# Designing a minibinder against holo-[acyl-carrier-protein] synthase

A tryptophan, the only one in the chain, lay at our site on holo-[acyl-carrier-protein] synthase from the Terrabacteria group, among other aromatic and charged side chains. Nothing was measured at the bench: every structure and every outcome here was computed.

The target: MKGIGIDIIEIGRIKDAVNNYGEKFLRRVYSPTEIKYCTRQKAYRIPELAVRFAAKEAYSKAMGTGIKGFGRSNRGLEWQDIEIVNNQDGKPHLSFQGKILDNVQVSLSHSRDYAVASVYVES

Our starting binder, 68 residues long: PTAEDLIRQLEAALANGQFVPADDRREGRDLISRLRKVIAAGSSEATEAEKEELMPDSVALLIRAAPQ

Backbone model:
Amino acid sequence: MKGIGIDIIEIGRIKDAVNNYGEKFLRRVYSPTEIKYCTRQKAYRIPELAVRFAAKEAYSKAMGTGIKGFGRSNRGLEWQDIEIVNNQDGKPHLSFQGKILDNVQVSLSHSRDYAVASVYVES
Amino acid sequence: PTAEDLIRQLEAALANGQFVPADDRREGRDLISRLRKVIAAGSSEATEAEKEELMPDSVALLIRAAPQ
Repeated sequence: MKGIGIDIIEIGRIKDAVNNYGEKFLRRVYSPTEIKYCTRQKAYRIPELAVRFAAKEAYSKAMGTGIKGFGRSNRGLEWQDIEIVNNQDGKPHLSFQGKILDNVQVSLSHSRDYAVASVYVES
Repeated sequence: PTAEDLIRQLEAALANGQFVPADDRREGRDLISRLRKVIAAGSSEATEAEKEELMPDSVALLIRAAPQ
């Protein structure tokens, strides 16, 4: 199975989701590890949350499946199964269901207003 | 923001063609249908819990909507 996926999102939409729905939104999309990484001094690092949202979208595009809704979909991937994990040097890796995927490369970037992620999957 | 607000946003995104993949359009219609059923059922512990599960899914879908 091979694929490439890219996704770009508006950081402001993530900011609005966090402001309006807080922990309910965060815990439905992100793992506890991701939330901890994206939190500094009790403030959320919104651009880091946004690039991880984009990375999960990019991975689902690379796999050709999309992402399921929370607990209701029988199609696509579950948000909670896809996790971005950073090593000690800050390099992002993709985990699926708790396992780091050696055949997957992920790249994250953001500007002031936009977050982009690319995912490459080798067989 | 209420469940009714999310319904209005989902309906607007559908009407404006902002969900390009067919799967996203289907999810949008499903979310609207389920939110409406929960609202129509009235307030209870069970219906409020179901709303709380549906609302993050609705937000996540709206984040994916194409800009107007």

That tryptophan, Trp79, joined target Phe53 in contacting binder Ala60. Ala60 belonged to the binder's third helix, which made most of the interface, running from target Tyr21 and Lys24 to Arg13 and Glu57. Each design mutated the best binder so far, the incumbent, and was compared with it.

## 1. E53Y/L62E

Carrying E53Y/L62E, the binder was predicted to bind far more weakly, and no reliable pose emerged. In helix 3, Glu53 had lacked a steady target contact, while Leu62 had hydrogen-bonded to target Arg13 through its backbone. Glutamate has that backbone too, so its charge may have been the trouble, though the tyrosine could also have contributed.

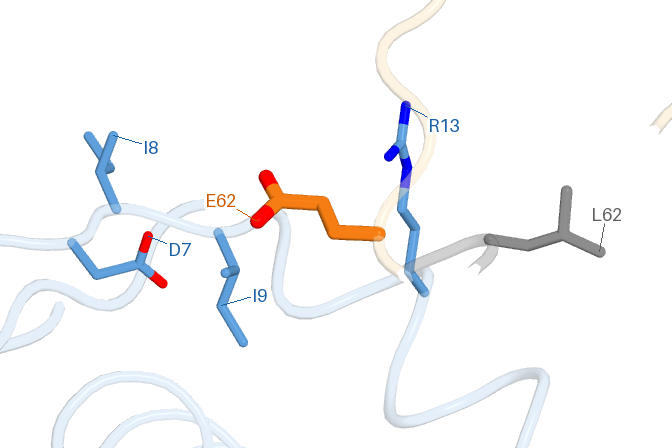
L62E laid onto the earlier pose near target Asp7, Ile9 and Arg13, with the old side chain gray, the new one orange and target residues blue. The close-ups each come from a single predicted structure, whose polar contacts are dashed; a bond that most other predictions lack is treated as absent in the text.

## 2. T47N/A66K

Predicted affinity following T47N/A66K turned out about the same. Position 47, in helix 3, made no steady contact either way, and loop position 66 only grazed target Arg13. Binder Asp57 lost its hydrogen bond to the target's Phe70 backbone, and Ala60 its packing on Trp79, at no evident cost.

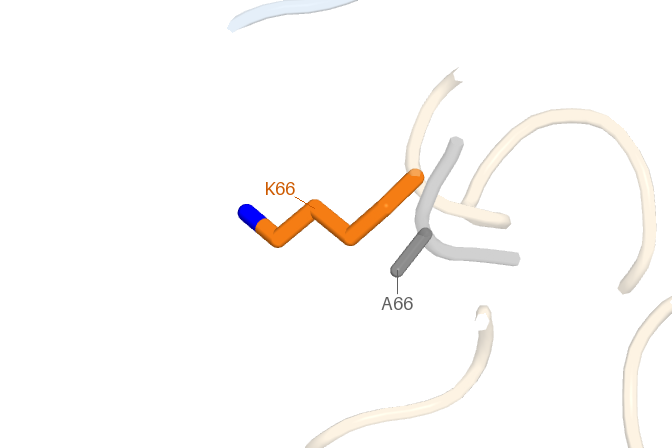
A66K, with no target residue close enough to draw.

## 3. R26V/L54T

The R26V/L54T form was expected to grip about as tightly as the incumbent. Valine in helix 2 removed a positive charge near target Arg75, but any relief from repulsion went unrewarded. Position 54, in helix 3, had no steady contact before or after.

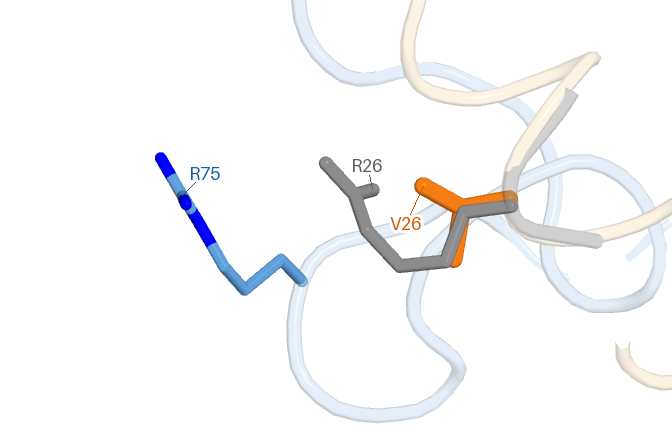
R26V and target Arg75.

## 4. E53P/D57E

For E53P/D57E, the prediction was a decline. Binder Asp57 had packed against target Phe70 and hydrogen-bonded to its backbone; the longer glutamate instead met Gly69 and formed a salt bridge with Arg28. The new proline touched Phe70, but proline lacks an amide hydrogen and may have strained helix 3.

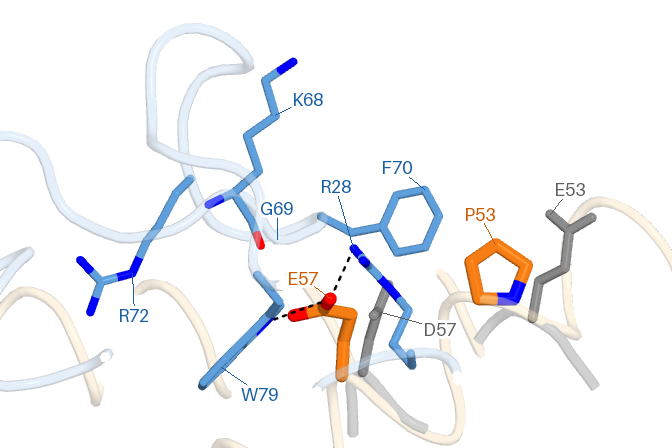
D57E and E53P with target residues including Arg28, Gly69 and Phe70.

## 5. P1D/E53Q

With P1D/E53Q, modelled binding was essentially unchanged. The binder's terminal proline had rested on target Asn20 and Tyr21, and aspartate let go of both, while Gln53 merely brushed target Arg28 and Gly71. The terminal contact seemed dispensable.

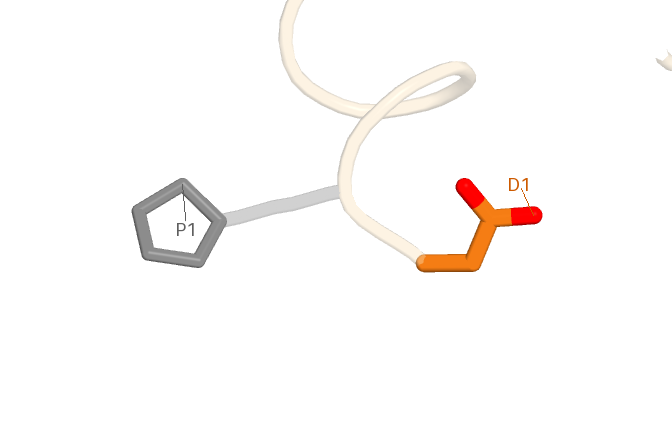
P1D, with the old binder laid onto the new pose and no target residue near enough to show.

## 6. E53L/R64K

Computed affinity following E53L/R64K came out higher, and this design became the incumbent. At the end of helix 3, lysine did what arginine had done, packing on target Phe53 and Glu57 and forming a salt bridge with the latter. Leu53 only skimmed target Arg28 and Arg75. These contacts did not explain the gain, and neither mutation was tested alone.

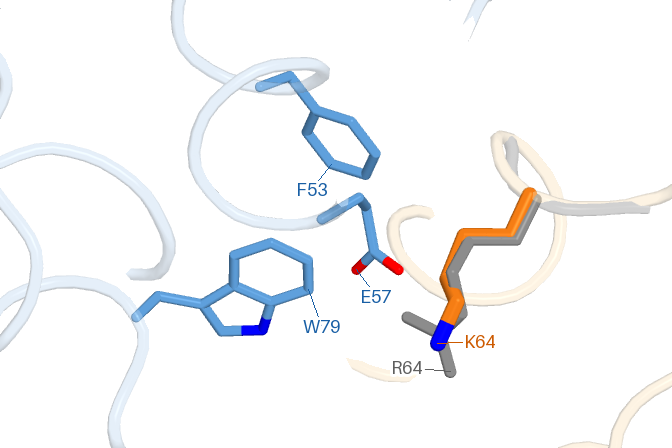
R64K beside target Phe53, Glu57 and Trp79.

## 7. D23E/A60D

The D23E/A60D form was predicted to hold the target far less tightly, with no trustworthy pose. Asp23, in helix 2, had no steady contact in the incumbent, whereas Ala60 lay against target Phe53 and Trp79. Burying a carboxylate among aromatic rings costs it its water, making A60D the likelier cause.

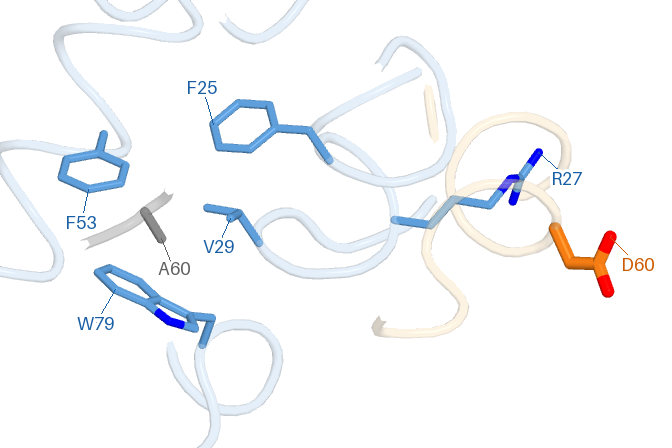
A60D laid onto the earlier pose, near target Phe25, Val29, Phe53 and Trp79.

## 8. E27K/P67F

The forecast for E27K/P67F was a steep drop, and the complex could not be placed with confidence. Glu27, in helix 2, had only grazed target Ile67, and Pro67, in the binder's tail, had scarcely reached target Glu10 and Arg13. Such faint contacts left the loss unexplained.

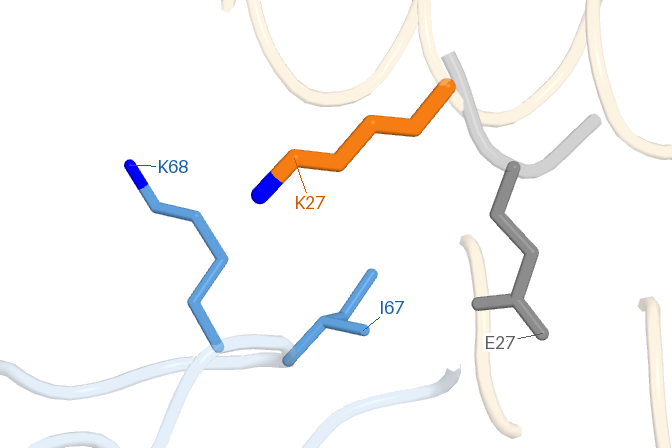
E27K laid onto the earlier pose beside target Ile67 and Lys68.

## 9. L62F/A65V

Carrying L62F/A65V, the binder was impaired in predicted binding. The backbones of binder Leu62, Ile63 and Ala65 had all hydrogen-bonded to target Arg13 where helix 3 gave way to the tail. Those bonds vanished, and a new one from binder Ala66 apparently did not compensate. The bulkier side chains may have disturbed the backbone's fit around the arginine.

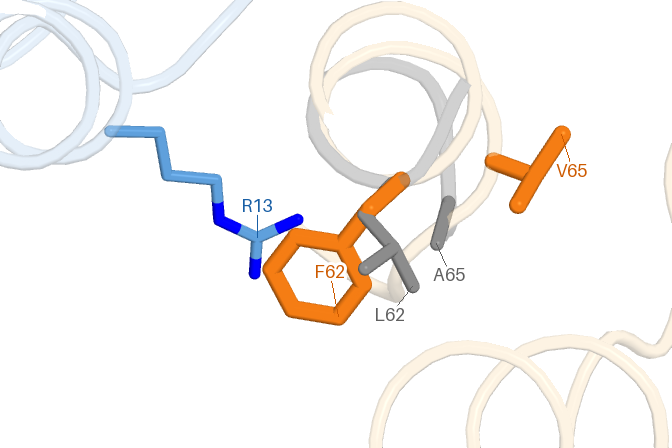
L62F and A65V with target Arg13.

## 10. R34Q/K64E

Expected affinity following R34Q/K64E turned out far lower, without a dependable pose. Arg34, in helix 2, had made no steady contact, but Lys64 had paired with target Glu57. Reversing that charge would set acid against acid, a plausible reason for the loss.

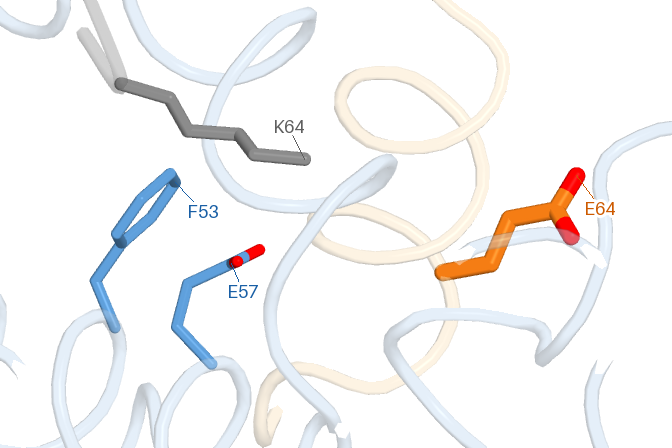
K64E laid onto the earlier pose, with target Phe53 and Glu57.

## 11. E52D/I63A

The E52D/I63A form gripped far less tightly in the prediction. In helix 3, Asp52 preserved glutamate's packing and salt bridge with target Lys24. Ile63, however, had nestled among target Arg13, Ile14, Phe25 and Phe53; alanine reached only Phe53 and lost the backbone bond to Arg13. An underfilled hydrophobic pocket was the natural inference.

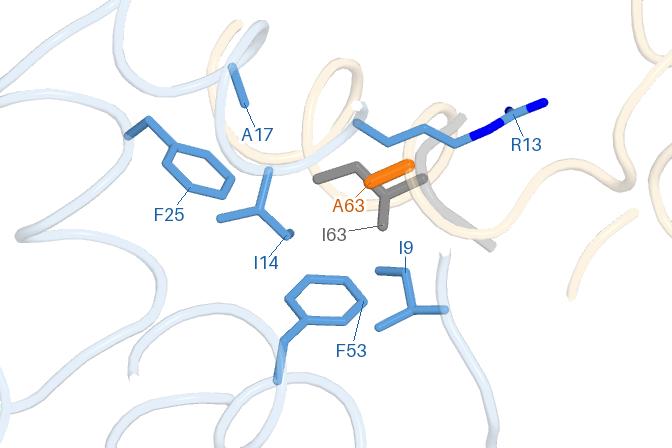
I63A amid target Ile9, Arg13, Ile14, Ala17, Phe25 and Phe53.

## 12. L62K/A65Q

For L62K/A65Q, the computed verdict was a sharp decline, with no credible pose. Both replaced residues had offered backbone hydrogen bonds to target Arg13. Either charge at position 62 had now accompanied a large loss, hinting at a need for a nonpolar residue, though each came with a second mutation.

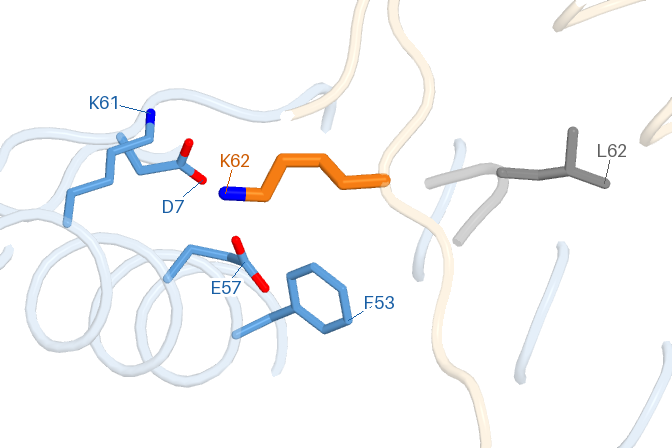
L62K laid onto the earlier pose, with target Asp7, Phe53, Glu57 and Lys61.

## 13. T47N/P56M

Carrying T47N/P56M, the binder was greatly improved in predicted binding and took over as incumbent. Pro56, in helix 3, had packed on target Lys24 and Arg28; methionine kept these and reached Tyr21 and Phe25 as well. Its flexible, nonpolar chain suited those rings, and removing proline may have steadied the helix. Asn47 made no steady contact and had appeared in the neutral design 2, so P56M probably drove the gain.

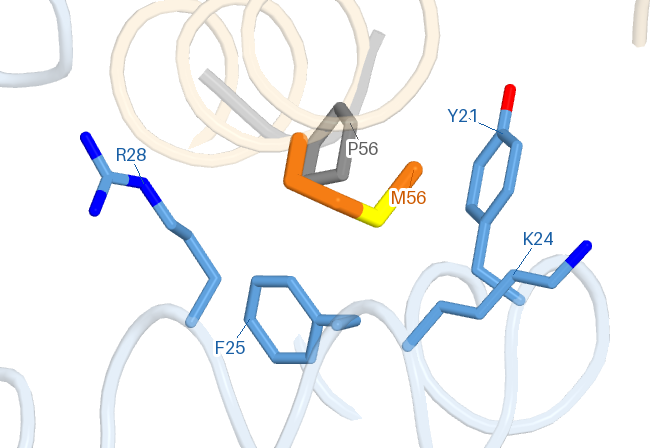
P56M with target Tyr21, Lys24, Phe25 and Arg28.

## 14. E52Q/M56R

Modelled affinity following E52Q/M56R was far lower, and the pose became uncertain. Glutamine removed the charge that had paired binder position 52 with target Lys24, while arginine put a positive charge where methionine had lain against Lys24 and Arg28. Both plausibly clashed with the needs of this basic patch.

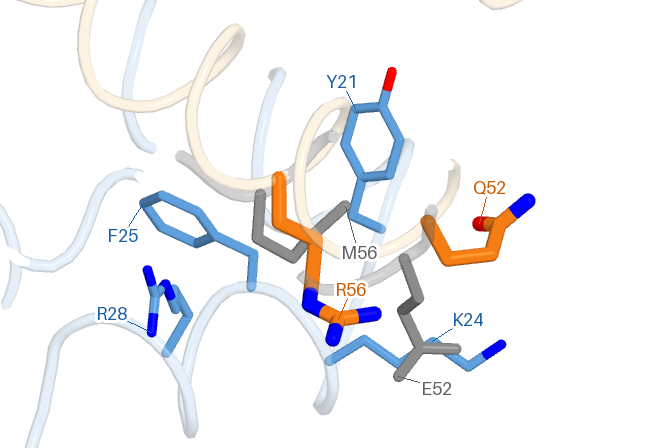
M56R and E52Q with target Tyr21, Lys24, Phe25 and Arg28.

## 15. E50Q/L62I

The E50Q/L62I form was predicted to hold on about as tightly. In helix 3, position 50 gave up its packing on target Phe70, while Ile62 retained the backbone bond to Arg13. Isoleucine resembles leucine in size and hydrophobicity, perhaps why it was tolerated where the charged and aromatic variants had fared worse.

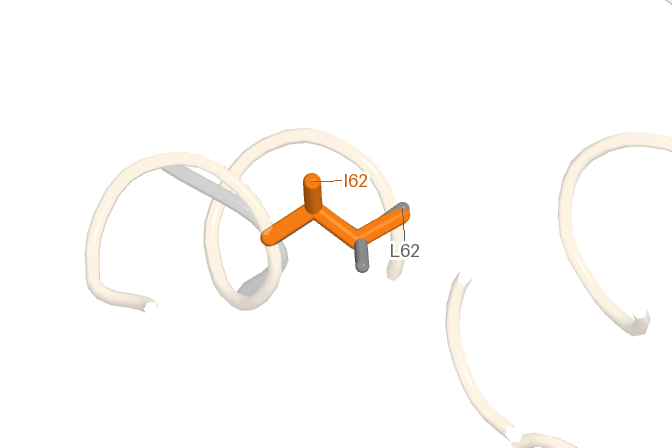
L62I, with no target residue within drawing distance.

## 16. E52W/M56Q

The prediction for E52W/M56Q was a step down. Binder Trp52 packed on target Tyr21 and Lys24 but could form no salt bridge. Gln56 kept methionine's neighbours and added a hydrogen bond to the target's Phe25 backbone. The added contacts apparently did not repay the lost charge pair, the more polar side chain at 56, or both.

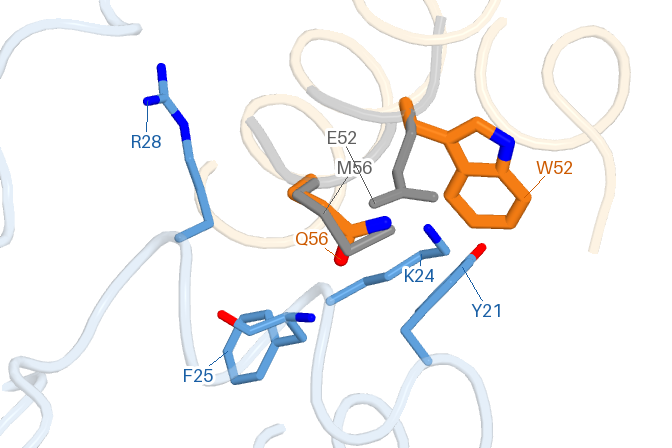
M56Q and E52W with target Tyr21, Lys24, Phe25 and Arg28.

## 17. E27W/A60V

With E27W/A60V, expected binding stayed about level. Position 27, in helix 2, went from no steady contact to packing on target Ile67 and Arg72, without apparent benefit. Val60 met target Phe53 and Trp79 as alanine had, suggesting room for a slightly larger nonpolar group.

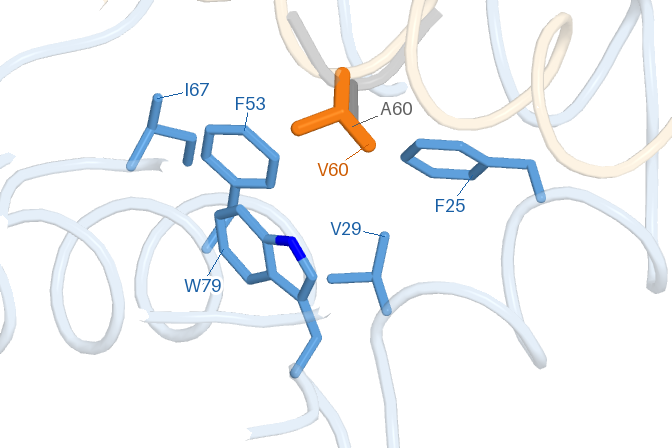
A60V among target Phe25, Val29, Phe53, Ile67 and Trp79.

## What this target wanted

The best binder was design 13, carrying T47N/E53L/P56M/R64K. It had a confidently modelled interface and was predicted to bind far better than the start.

Its sequence: PTAEDLIRQLEAALANGQFVPADDRREGRDLISRLRKVIAAGSSEANEAEKELLMMDSVALLIKAAPQ

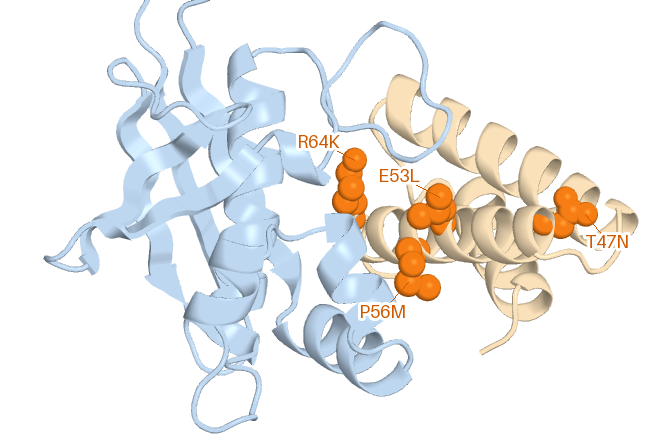
The final complex, target pale blue and binder pale orange, with side chains that differ from the start as orange spheres.

Mutations came in pairs, so our lessons about single positions were inferences. The predictions favored a nonpolar face on binder helix 3: methionine at 56 against target Tyr21 and Phe25, alanine or valine at 60 against Phe53 and Trp79, and isoleucine at 63 against Ile14, Phe25 and Phe53. Binder Val59, never varied, completed that face.

Around it, they favored complementary charges: an acid at binder 52 for target Lys24, a base at 64 for Glu57, and aspartate at 57, which in the final complex paired with Arg28 and bonded to the Phe70 backbone. Leucine at 53 also came to rest on target Arg28 and Phe70. Leucine or isoleucine at 62, with alanine at 65, suited the backbone bonds to target Arg13.

The predictions argued against charge at binder 56, 60 or 62, an acid at 64, a small residue at 63, and added bulk around 62 and 65.